The target is a glutaredoxin-like protein from Triticum: MAAALSALLPRAAAVRMVAPRARPAAAAASRLLCAAAAGEASSSPAAPRRLVLYTKPGCCLCDGLKEKLHAAVLLAGTPYSLASLELQERDITTNPEWERLYQYEIPVLAKVLPDGTEEILPRLSPRLTVELIQKKVSSVFDQ

The starting design is an 82-residue minibinder: SEQIRRIEAALRRYAETIRMLRIILRVYRERREAAERAGQHHHHTQQQQQDAEQEEESRLLLEDSMMNYAHLQMHLARARAQ

The binder's two helices meet two target loops. One presents Y104 and E105; the other runs from R123 to L128 and, with nearby K135 and K136, makes a basic surface with hydrophobic footholds. All structures and outcomes here are computed, not measured. Each variant is built on and compared with the reference, the best design so far, and a mutation is carried forward only where I say so.

We begin with E57->Y in helix 2, where the glutamate lies against target L128 and forms a salt bridge with K136. With it applied, predicted binding is greatly reduced. The variant cannot be placed reliably on the target, plausibly because a bulky, neutral ring cannot replace the charge pair.

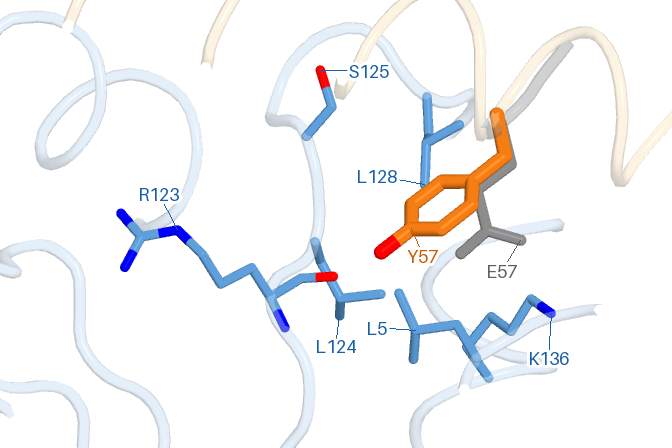
E57->Y overlaid on the reference pose, with the old side chain gray, the new one orange and target residues, including L128 and K136, blue. Throughout, dashed lines are the polar contacts of just the one model drawn; only those that persist from model to model count as bonds in the text.

In helix 1, A10->L enlarges an alanine that grazes target Y104 and E105. This mutant is expected to bind far less avidly than the reference. No dependable pose emerges; I suspect leucine has no room so close to the loop.

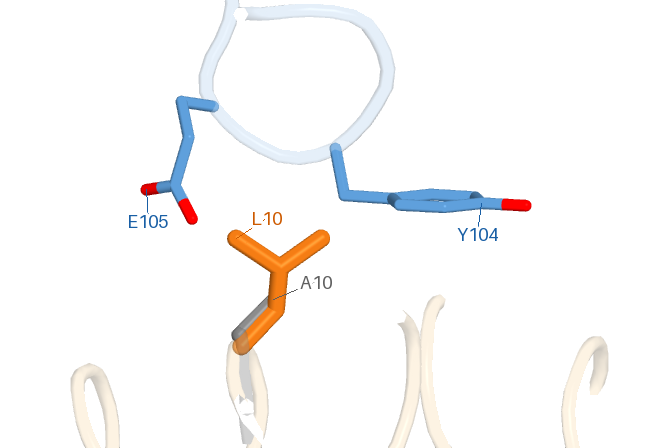
A10->L overlaid on the reference pose, beside target Y104 and E105.

R13->K changes the binder's salt-bridge partner for target E105. Modelled engagement fades sharply, and the binding mode becomes uncertain. Since the charge is conserved, arginine's reach or its broad, hydrogen-bonding guanidinium probably matters.

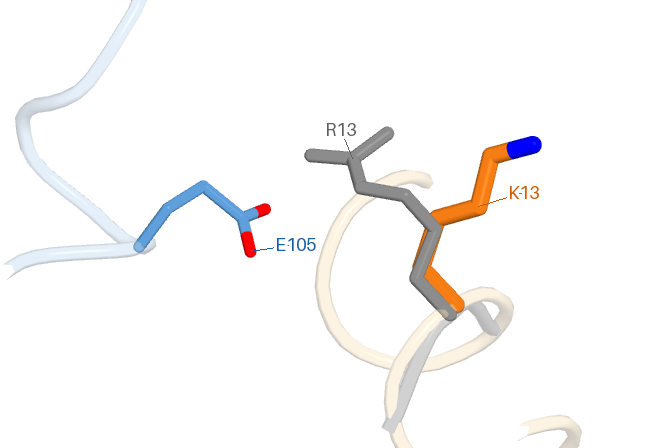
R13->K superimposed on the reference pose, with target E105.

Q54->L replaces a glutamine that only brushes target S6 and K136. The prediction is that it binds about as before. Leucine still just skims K136, and although binder L60 and D64 gain packing, position 54 seems too peripheral for added hydrophobicity to pay.

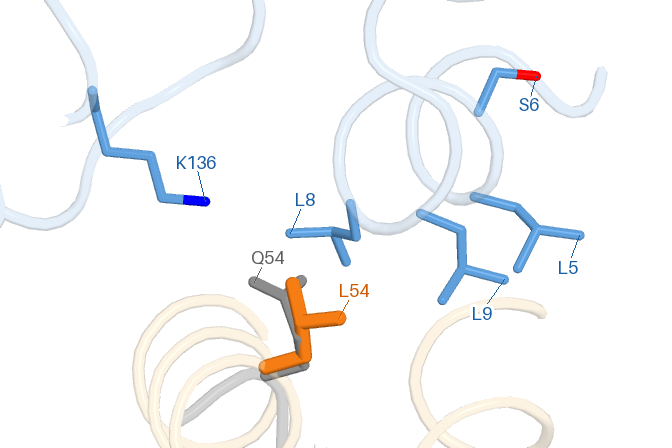
Q54->L, with target S6, L9 and K136.

E57->R reverses the charge of the glutamate paired with target K136. With this change, binding is predicted to fall steeply, and there is no trustworthy pose. Repulsion may contribute, but tyrosine also fares badly, so losing the carboxylate is the simplest shared explanation.

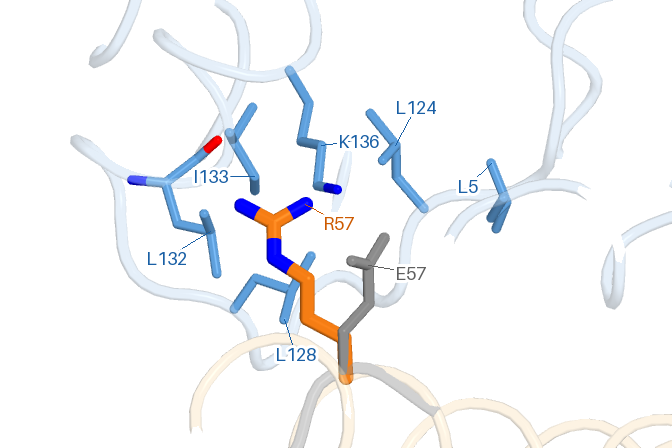
E57->R overlaid on the reference pose, near target L128, L132 and K136.

L61->K alters the binder leucine resting on target R123 and L124. The mutant is expected to bind much less avidly. Its placement is unresolved, presumably because lysine gives up hydrophobic packing while bringing a positive charge beside an arginine.

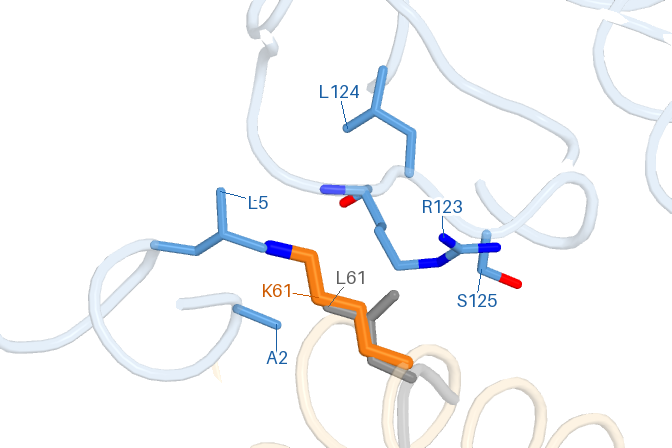
Binder L61->K superimposed on the reference pose, with target R123, L124 and S125.

S58->H puts a ring in place of a serine with no persistent target contact. Predicted engagement weakens, and the pose is again uncertain. The serine's contacts don't explain this, though crowding is conceivable.

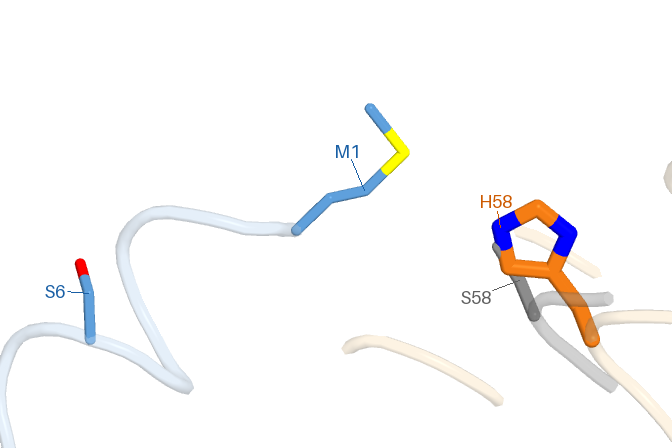
S58->H, with target M1 and S6.

H75->Q, late in helix 2, replaces a histidine that leans on target Y104. It makes the design bind better in the model and is carried forward. Glutamine hardly reaches Y104, but the pose shifts, bringing binder L60 against target L128 and binder D64 against target L61. Easing one contact may let the helix settle better elsewhere, although the same packing appears with Q54->L without a benefit.

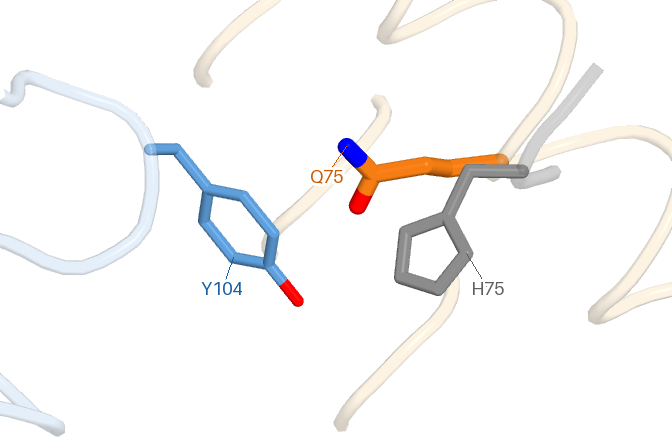
H75->Q, with target Y104.

V27->I adds a methyl group to a helix 1 valine that has no lasting contact with the target. With it applied, predicted binding is enhanced, and this becomes the reference. I27 meets target L5, and in a shifted pose binder L21 reaches target L9, while binder Y28 packs against target A2 and hydrogen-bonds to its backbone. The larger side chain probably helps engage the target's hydrophobic N-terminal segment.

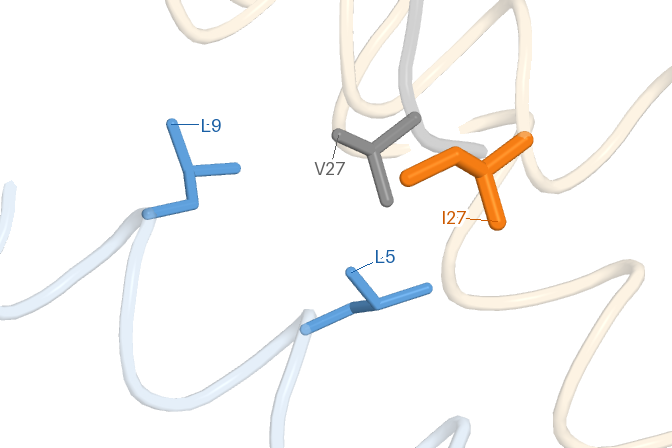
V27->I, with target L5 and L9.

L60->F changes a leucine that sits against target R127 and L128 and makes a backbone hydrogen bond to R127. The mutant is expected to bind less avidly than the reference. Phenylalanine keeps both packing partners, but the pose moves, losing that hydrogen bond and the contacts of binder L21 and Y28 with target L9 and A2. Accommodating the ring apparently displaces the binder.

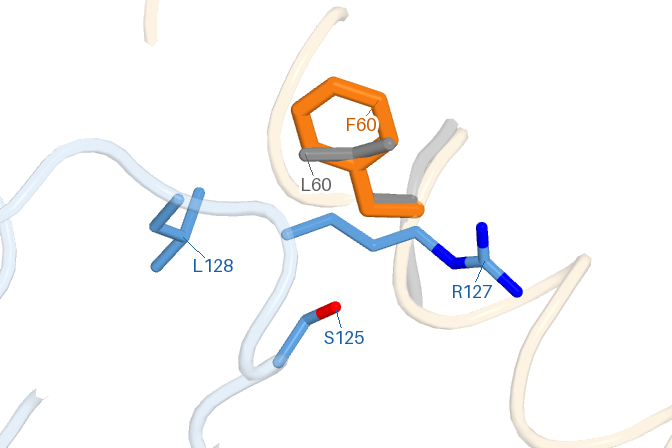
L60->F, with target S125, R127 and L128.

Y14->W swaps aromatics where the tyrosine hydrogen-bonds to the backbone of target Y104. Modelled engagement intensifies greatly, and the mutation is kept. Tryptophan preserves the bond and also lies against target E105 and R123, so the indole likely helps by bridging the two loops. Binder R6 also ceases to sit close to the like-charged target R100, which may contribute, while binder Y28 lets go of target A2.

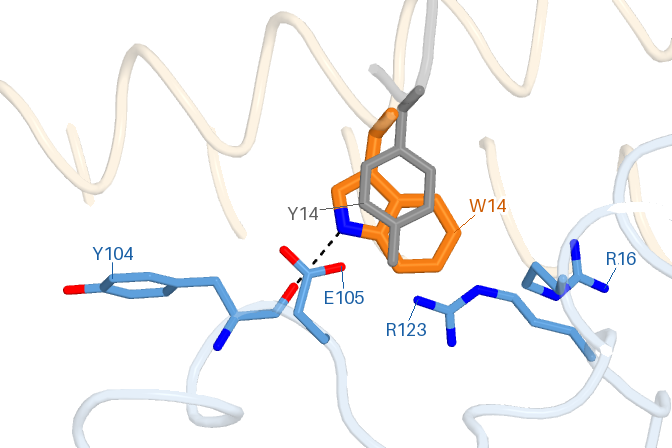
Y14->W, with target Y104, E105 and R123.

E53->Q neutralizes a glutamate that touches target L132 and pairs with K135. The prediction is essentially unchanged binding. Glutamine retains the L132 packing without the salt bridge, suggesting that this charge pair is worth little, perhaps because water competes for it.

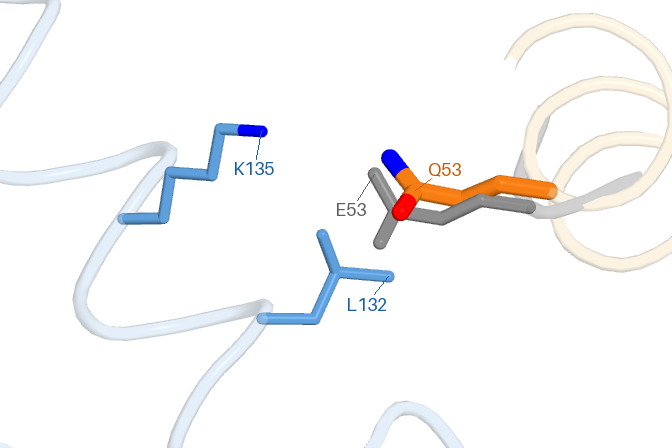
E53->Q, with target L132 and K135.

R31->K shortens a basic residue that makes no consistent target contact. With it applied, computed binding is maintained. Lysine is likewise unengaged, and new contacts elsewhere, binder R13 with target A13 and binder T17 and L21 with target P10, seem to add little.

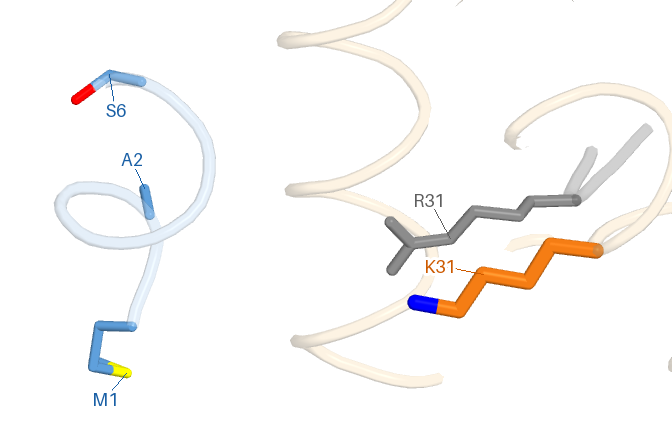
R31->K, with target M1, A2 and S6.

E63->M removes a glutamate that both packs and pairs with target R127. The mutant is expected to bind much as the reference does. Methionine only grazes R127; binder L60 trades its backbone hydrogen bond for contact with target L128, and binder D64 gains packing against target S125. Because D64 also pairs with R127, a second acid may be dispensable.

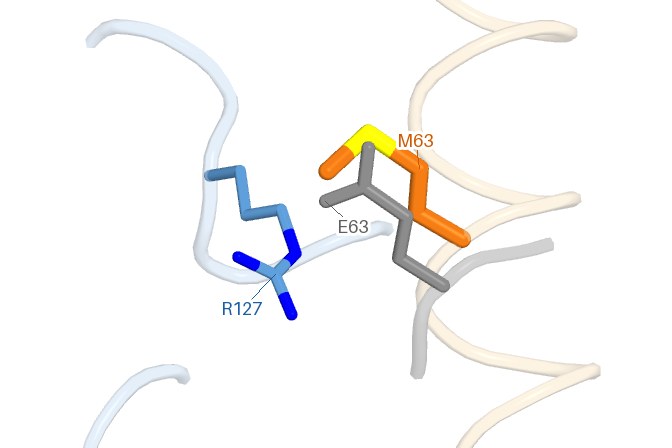
E63->M, with target R127.

Q3->N trims a glutamine in glancing contact with target Y104. Predicted engagement remains steady. Asparagine hydrogen-bonds to Y104 and binder L60 picks up target L128, but a bond near the helix end may scarcely repay the cost of shedding water.

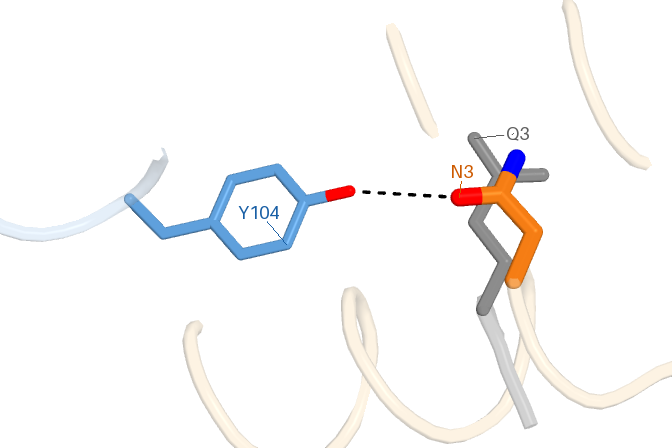
Q3->N, with target Y104.

R6->W replaces an arginine that now only skirts target R100, Q103 and Y104. In the model it binds no differently to speak of. Binder L60 again gains target L128, but the indole makes little contact with Y104, so its bulk presumably goes unused.

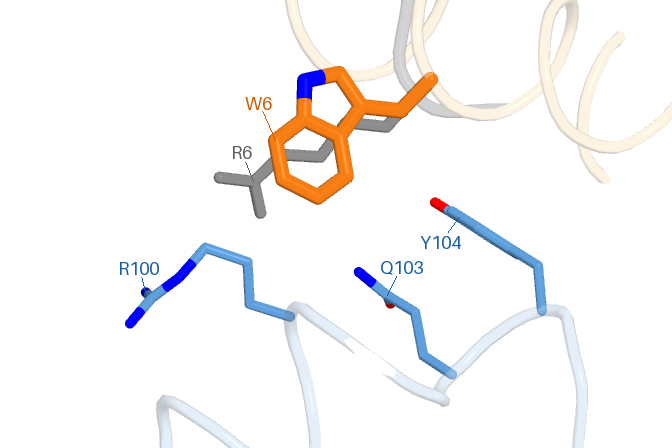
R6->W, with target R100, Q103 and Y104.

The best design combines H75->Q, V27->I and Y14->W. It has a confidently modelled interface and is predicted to bind far better than the start.

Its sequence is: SEQIRRIEAALRRWAETIRMLRIILRIYRERREAAERAGQHHHHTQQQQQDAEQEEESRLLLEDSMMNYAHLQMQLARARAQ

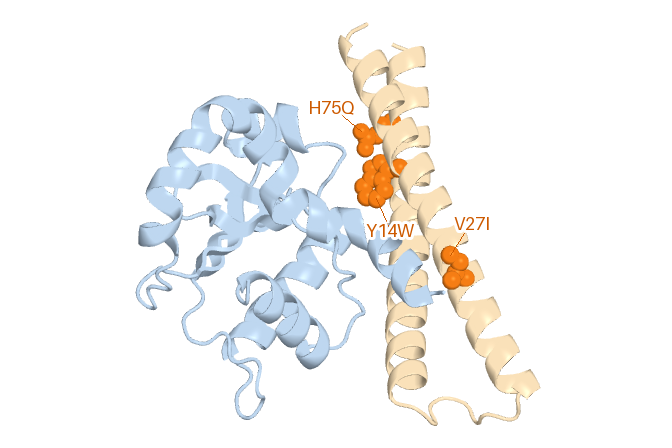
The final complex, with the target pale blue, the binder pale orange and the side chains changed by H75->Q, V27->I and Y14->W as orange spheres.

The predictions favor a binder that holds both target loops. On helix 1, that means tryptophan at 14 to span them, arginine at 13 for target E105, and a small residue at 10, which joins binder I7 and L72 around target Y104. On helix 2, they favor glutamate at 57 for target K136 and leucines at 60 and 61 against the basic loop. Binder D64 ties into target S125 and R127, though no variant tests it. Isoleucine is preferred to valine at 27, and glutamine to histidine at 75.

Binder positions 3, 6, 31, 53, 54 and 63 tolerate the substitutions tried, so neither a lost salt bridge nor a new hydrogen bond necessarily changes predicted affinity. The changes to avoid are extra bulk at 10, 58 or 60, lysine at 13 or 61, and loss of the acid at 57.